# Fitting a nanobody to an Alteromonas HPt domain

Target, an HPt domain-containing protein from Alteromonas: MSDDVLANAEPSELSAKPEKEPNQRLNALSDEYWQKDDAIERIMGDKALFTRVCDLYSQNAPEKFKLLEKAVEGQDFTQVQVLSLKLKGMSADIGAVQLQKEFEALWELSKVADWVKVKAQLPSIGDDLNTFLELLEVA

Starting nanobody: QVQLVESGGGLVQSGDSLRLSCTASGRLFSFYDVGWYRQAPGKRRELVADIFIGGDTNYADSVKGRFTISRDNTKDTVYLQMNSLKPEDTAVYYCNADDWRRSAEYWGKGTQVTVSS

The site is largely helical. The target offers hydrophobic surface at Leu49, Val53, Leu56 and Met90, positive charges at Lys64, Lys86 and Lys88, and a negative charge at Asp93.

Every structure and outcome here is computed rather than measured, however believable it looks. Residues are numbered sequentially along each chain, not by an antibody scheme. Each candidate makes replacements in the binder, starting from the best design so far, and is compared with that design.

## 1. How do Phe31Ile and Phe52Trp fare?

Phe31 in CDR1 rests on target Leu49 and Arg52, and Phe52 in CDR2 on target Lys86 and Gly89. The candidate scores far below the start. No reliable pose emerges, but isoleucine may cover too little surface, or tryptophan may need too much room.

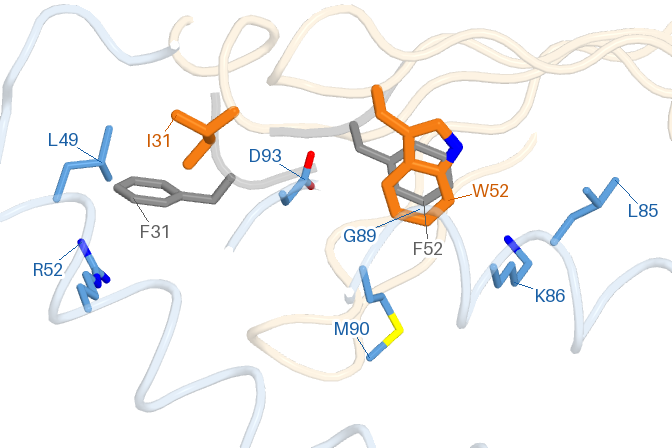
Phe31Ile and Phe52Trp, with old side chains gray, new ones orange, and target residues including Leu49, Arg52 and Lys86 blue. Throughout, dashed lines are the polar contacts of just the one model drawn; the text goes by what most predictions agree on, which may be fewer bonds.

## 2. What follows from Phe31Leu and Arg102Ile?

Phe31 lies against target Leu49 and Arg52, while Arg102 in CDR3 has no lasting contact. Predicted binding is reduced, and the pose is uncertain. Leucine keeps the hydrophobicity, so the flat ring itself may matter, though Arg102Ile could also contribute.

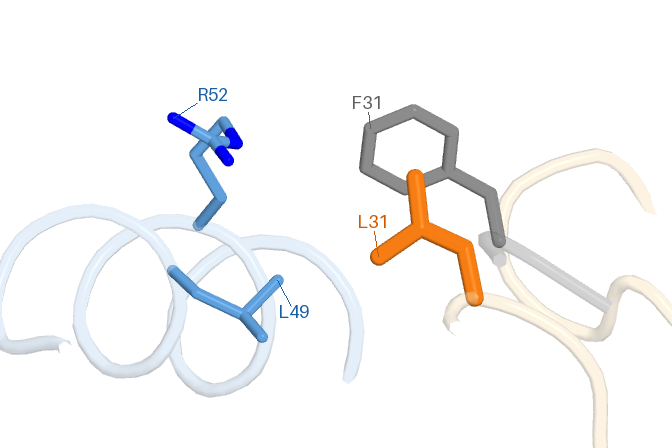
Phe31Leu beside target Leu49 and Arg52.

## 3. What do Phe52Arg and Asp56Gln do?

Phe52 covers target Lys86 and Gly89; Asp56, also in CDR2, forms a salt bridge with target Lys88 and touches Ala92. The modelled interface deteriorates, leaving no dependable pose. Adding positive charge and removing negative charge plausibly suits these lysines poorly.

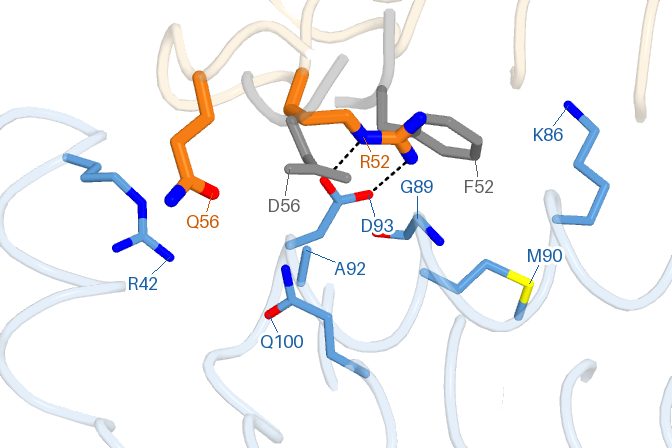
Phe52Arg and Asp56Gln near target Lys86, Gly89 and Ala92.

## 4. What about Phe52Lys with Arg102Gly?

Of the old residues, only Phe52 steadily meets the target, at Lys86 and Gly89. Predicted binding is greatly reduced. The binder cannot be placed reliably; target Lys86 may repel the new lysine, and glycine may loosen CDR3.

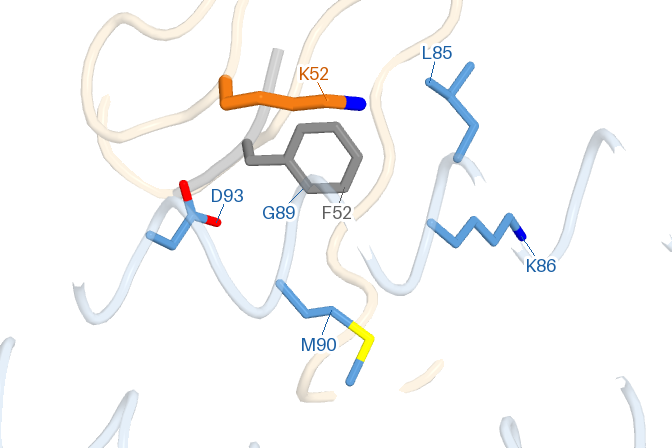
Phe52Lys with target Lys86, Gly89 and Asp93.

## 5. Where do Phe52Tyr and Gly54Asn lead?

Phe52 sits on target Lys86 and Gly89, and the backbone of Gly54 in CDR2 hydrogen-bonds to target Asp93. The modelled interface deteriorates sharply. Without a trustworthy pose, one can only infer that the added polar groups may be hard to bury here.

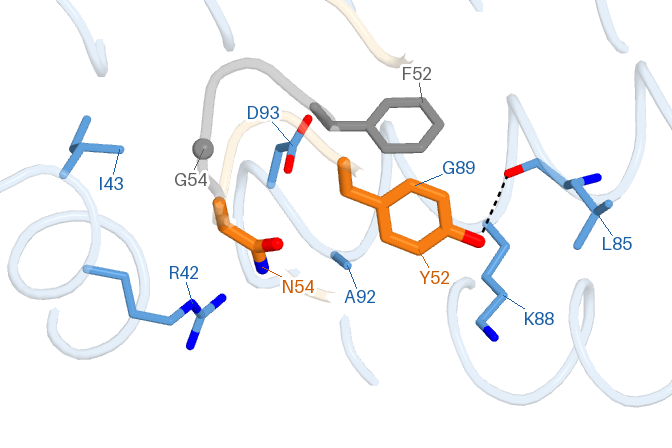
Phe52Tyr and Gly54Asn near target Ile43, Gly89 and Asp93.

## 6. What happens with Asp98Glu and Ala104Val?

In CDR3, Asp98 forms salt bridges with target Lys64 and Lys86, while Ala104 has no regular partner. This candidate scores far below the start, with its pose unresolved. Glutamate keeps the charge, so its extra length may be the difficulty.

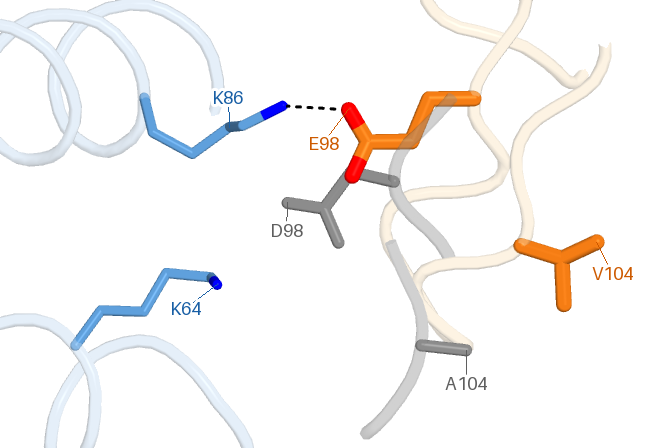
Asp98Glu and Ala104Val with target Lys64 and Lys86.

## 7. How do Ile53Lys and Trp100Gly compare?

Ile53 in CDR2 touches target Val53, and Trp100 in CDR3 covers target Leu56 and Met90. Their backbones hydrogen-bond to target Asp93 and Asn60, respectively. Predicted binding is much reduced. No pose is convincing, perhaps because both replacements remove hydrophobic packing.

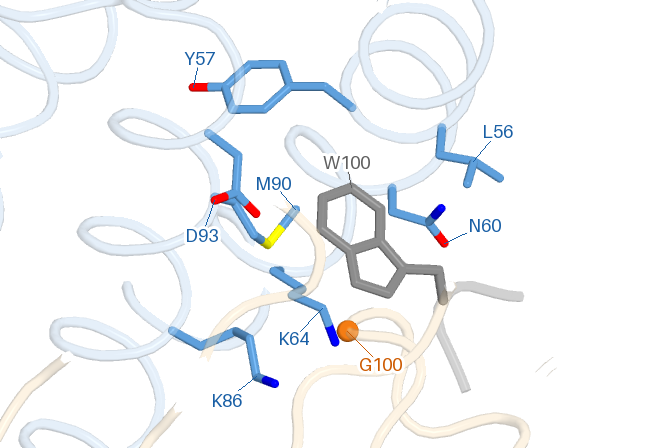
Trp100Gly, laid onto the earlier design's pose, with target Leu56, Asn60 and Met90.

## 8. What comes of Asp98Val and Arg101Tyr?

Asp98 pairs with target Lys64 and Lys86, whereas Arg101 in CDR3 makes no persistent contact. The candidate scores above the start, and both replacements are carried forward. Neither new residue steadily touches the target, although binder Phe52 gains contact with target Asp93. The contacts do not readily explain the gain.

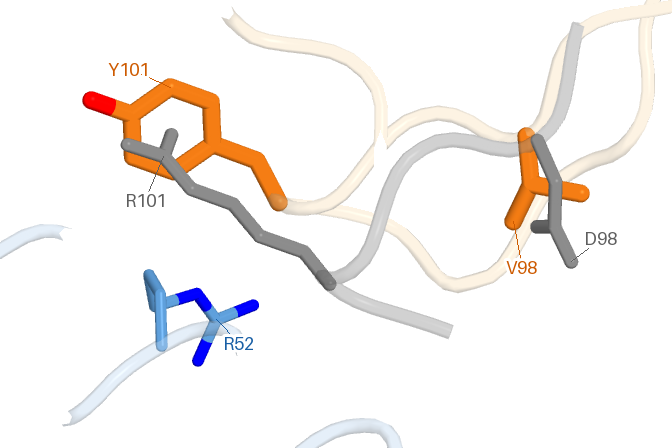
Asp98Val and Arg101Tyr with target Arg52, the old binder laid onto the new pose.

## 9. What is the effect of Ile53Pro and Gly54Asp?

Ile53 now leans on target Leu49 and Asp93, and both old residues hydrogen-bond to that aspartate through their backbones. The modelled interface deteriorates severely, and the pose is unreliable. Proline lacks a backbone NH to donate and aspartate may repel target Asp93; either could be responsible.

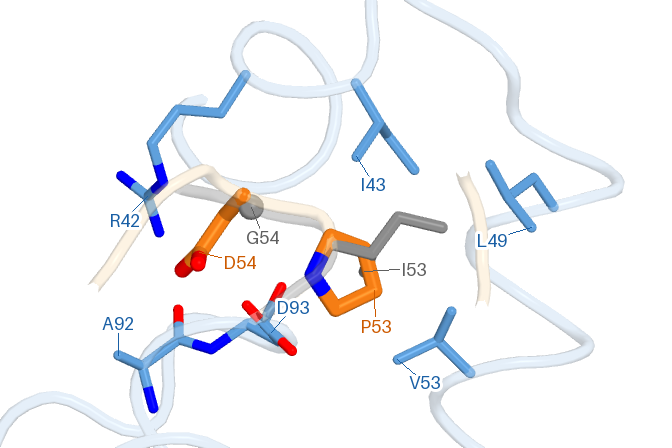
Ile53Pro and Gly54Asp, laid onto the earlier design's pose, near target Leu49 and Asp93.

## 10. How do Asp33Tyr, Asp50Phe and Ser103Phe fare?

Asp33 in CDR1 and Asp50 in CDR2 form salt bridges with target Lys86, while Ser103 in CDR3 grazes target Asn60. Predicted binding is reduced. Tyr33 and Phe50 press against target Lys86, the tyrosine also hydrogen-bonding to it, and Phe103 meets target Leu56, Asn60 and Lys64. The added packing apparently cannot repay the lost charge pairing.

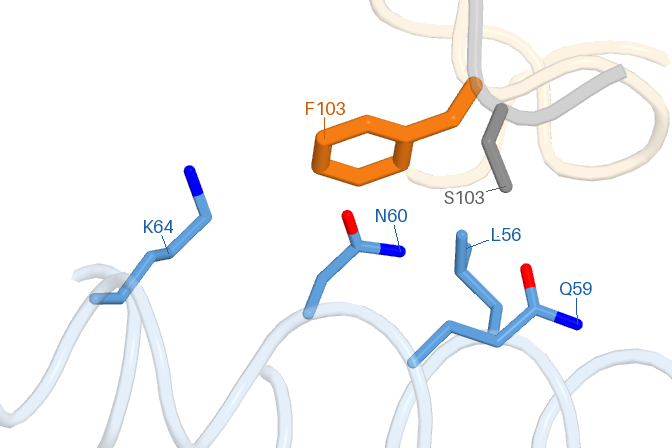
Ser103Phe beside target Leu56, Asn60 and Lys64.

## 11. What about Asp33Glu with Asp99Ser?

Asp33 pairs with target Lys86, and Asp99 in CDR3 has no stable target partner. The candidate scores far below the best design so far. Glu33 keeps the salt bridge and Ser99 stays unengaged, so the contacts leave this loss unexplained.

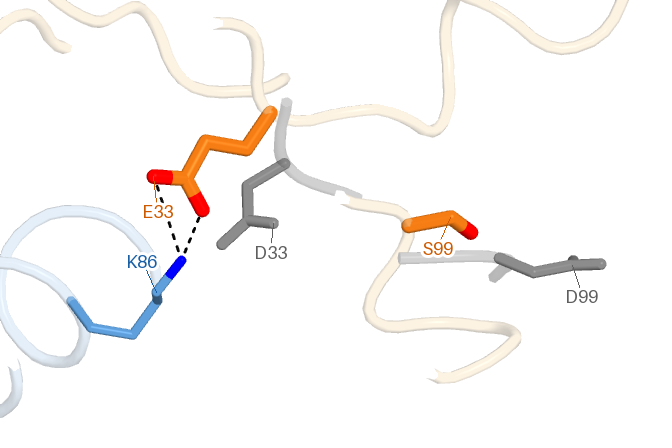
Asp33Glu and Asp99Ser with target Lys86.

## 12. What do Phe52Met and Asp56Thr bring?

Phe52 now contacts target Lys86, Gly89, Met90 and Asp93; Asp56 pairs with target Lys88 and touches Gly89 and Ala92. Predicted binding is strongly reduced, with no clear pose. Flexible methionine may substitute poorly for the ring, though the lost salt bridge could also count.

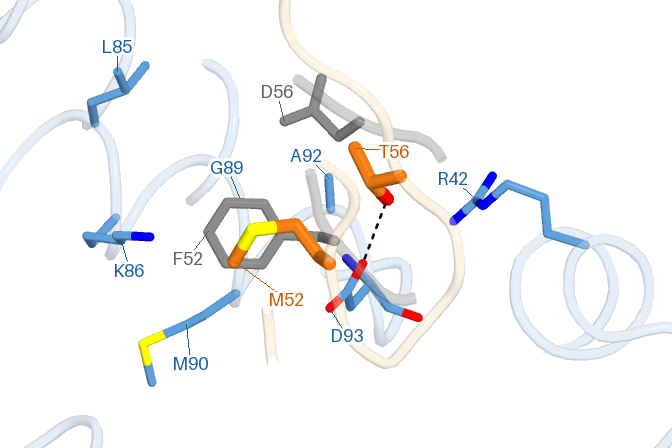
Phe52Met and Asp56Thr near target Lys86, Gly89 and Ala92.

## 13. Where do Gly54Leu and Ser103Thr lead?

Gly54 hydrogen-bonds to target Asp93, and Ser103 brushes target Asn60. Predicted binding is essentially unchanged, so neither replacement is kept. Leu54 retains the backbone bond and nestles against target Ile43, Leu49, Val53 and Asp93, while Thr103 skims target Asn60 and Glu63.

The pose shifts, adding backbone bonds to target Asp93 but separating binder Phe52 from it and breaking binder Asp56's salt bridge. Gains and losses may cancel.

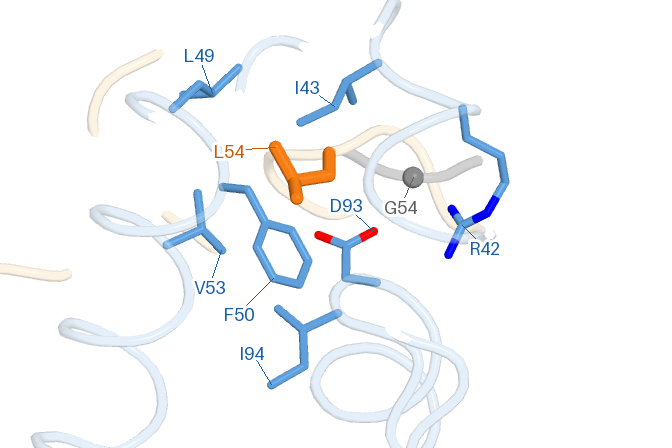
Gly54Leu among target Ile43, Leu49, Val53 and Asp93.

## 14. What happens with Trp100Ala and Tyr101Glu?

In the best design so far, neither CDR3 residue holds a steady target contact. The modelled interface improves, and both replacements are kept. Ala100 lightly touches target Leu49, Arg52 and Leu56, Glu101 just reaches target Arg52, and framework Arg44 gains packing against target Thr78. Shedding an idle ring may help, as may placing an acid near arginine.

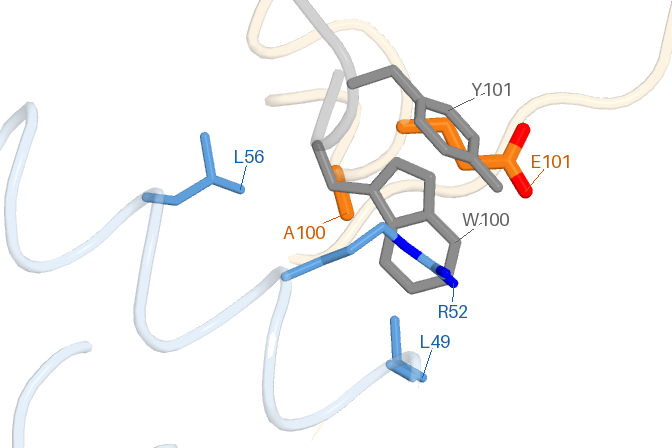
Trp100Ala and Tyr101Glu beside target Leu49, Arg52 and Leu56.

## 15. What follows from Ser30Arg and Asp56Pro?

Ser30 in CDR1 has no consistent contact, while Asp56 pairs with target Lys88 and touches Ala92. Predicted binding is improved, and both replacements carry forward.

Arg30 forms a salt bridge with target Asp46 and lies along Leu49. Pro56 gives up the charge pair and rests on target Ala92 and Asp93. Framework Leu47 gains contact with target Leu85, while binder Ile53 leaves target Ile43. The new salt bridge or a stiffer CDR2 could explain the gain.

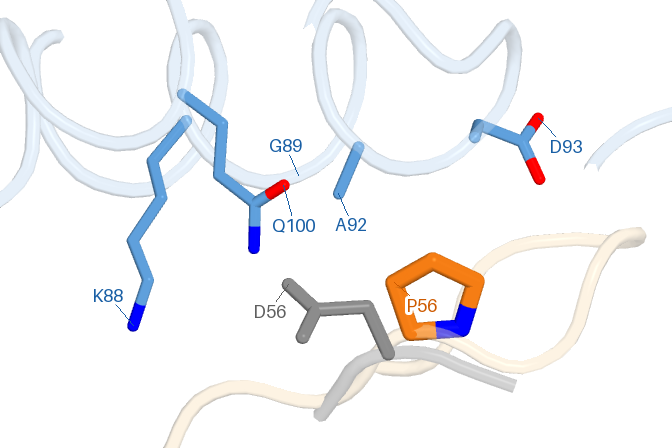
Asp56Pro with target Lys88, Ala92 and Asp93.

## 16. What do Val98Asp, Ala100Trp and Ala104Val do?

Ala100 grazes target Arg52 and Leu56; the other two CDR3 residues lack steady contacts. The candidate scores above the best design so far and takes its place.

In a shifted pose, Asp98 again pairs with target Lys64 and Lys86. Trp100 spreads over target Val53, Leu56, Tyr57, Met90 and Asp93, its backbone bonding to Asn60, while Val104 remains unengaged. Binder Phe31 gains packing as binder Tyr32 and Arg44 lose some. Restored charge pairing and ring burial probably contribute together.

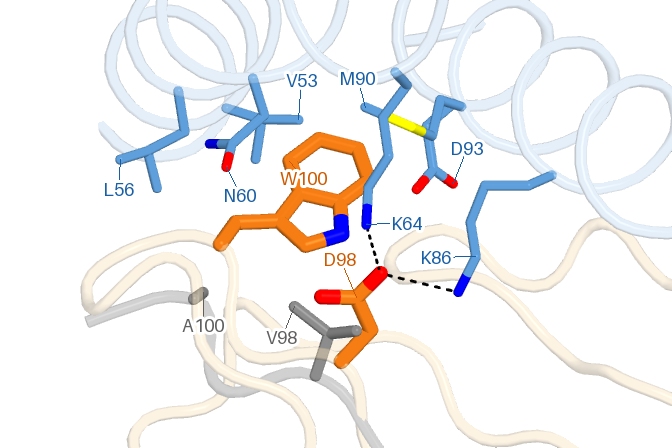
Val98Asp and Ala100Trp near target Leu56, Lys64, Lys86 and Met90, the old binder laid onto the new pose.

## 17. How do Ile53Val, Gly55Thr and Asp98Leu fare?

Ile53 touches target Val53 and hydrogen-bonds to target Asp93, which Gly55 in CDR2 brushes. Asp98 pairs with target Lys64 and Lys86. The modelled interface deteriorates greatly, leaving no credible pose. Lost salt bridges may matter, but valine was tolerated at position 98 earlier, so leucine's shape or a disturbed CDR2 is also plausible.

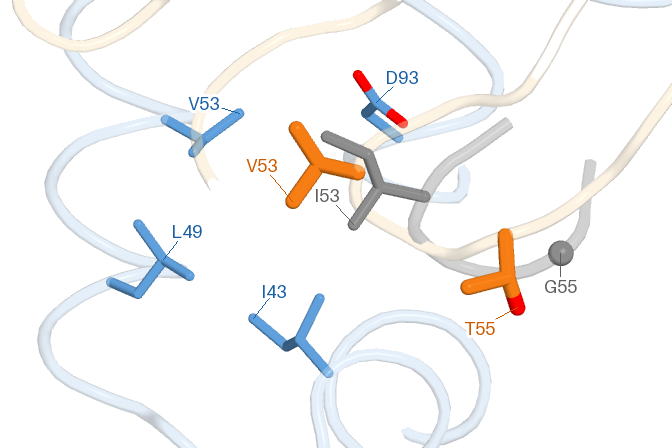
Ile53Val and Gly55Thr near target Val53 and Asp93.

## Which design comes out best?

Candidate 16 does, scoring far above the start with a confidently modelled interface. Its net replacements are Ser30Arg, Asp56Pro, Arg101Glu and Ala104Val.

Final nanobody: QVQLVESGGGLVQSGDSLRLSCTASGRLFRFYDVGWYRQAPGKRRELVADIFIGGPTNYADSVKGRFTISRDNTKDTVYLQMNSLKPEDTAVYYCNADDWERSVEYWGKGTQVTVSS

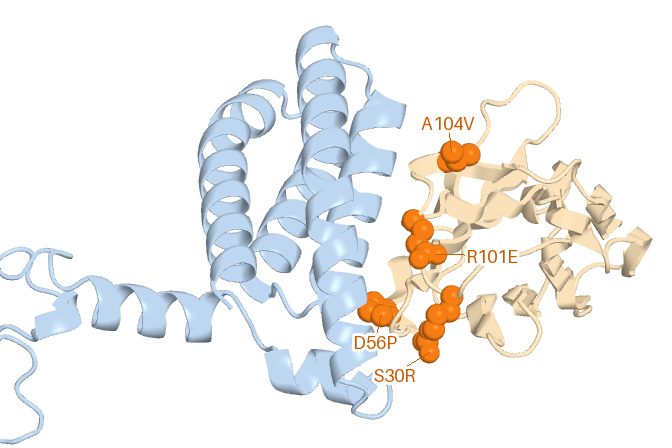
The final complex, with the target pale blue, the binder pale orange, and side chains that differ from the start as orange spheres.

## What does this target want from a binder?

The predictions favor aromatic rings on the target's helices: Phe31 over target Leu49 and Arg52, Phe52 over target Lys86, Gly89 and Met90, and Trp100 over target Leu56 and Met90 when the pose lets it reach. Arg30 and Pro56 add packing on target Leu49 and Ala92, respectively.

They also favor acids facing positive charges: Asp33 and Asp98 at target Lys86, Asp98 and Glu105 at target Lys64, Glu101 at target Arg52, and Asp61 at target Lys111. Target Asp93 is met by backbone hydrogen bonds from binder Ile53 and Gly54.

Because replacements always come in groups, individual blame is tentative. Still, the predictions argue against replacing binder Phe31, Asp33, Phe52 or Ile53, even with close relatives, and against asparagine or aspartate at position 54, where leucine is tolerated. They also disfavor trading the acids around target Lys86 for aromatic bulk.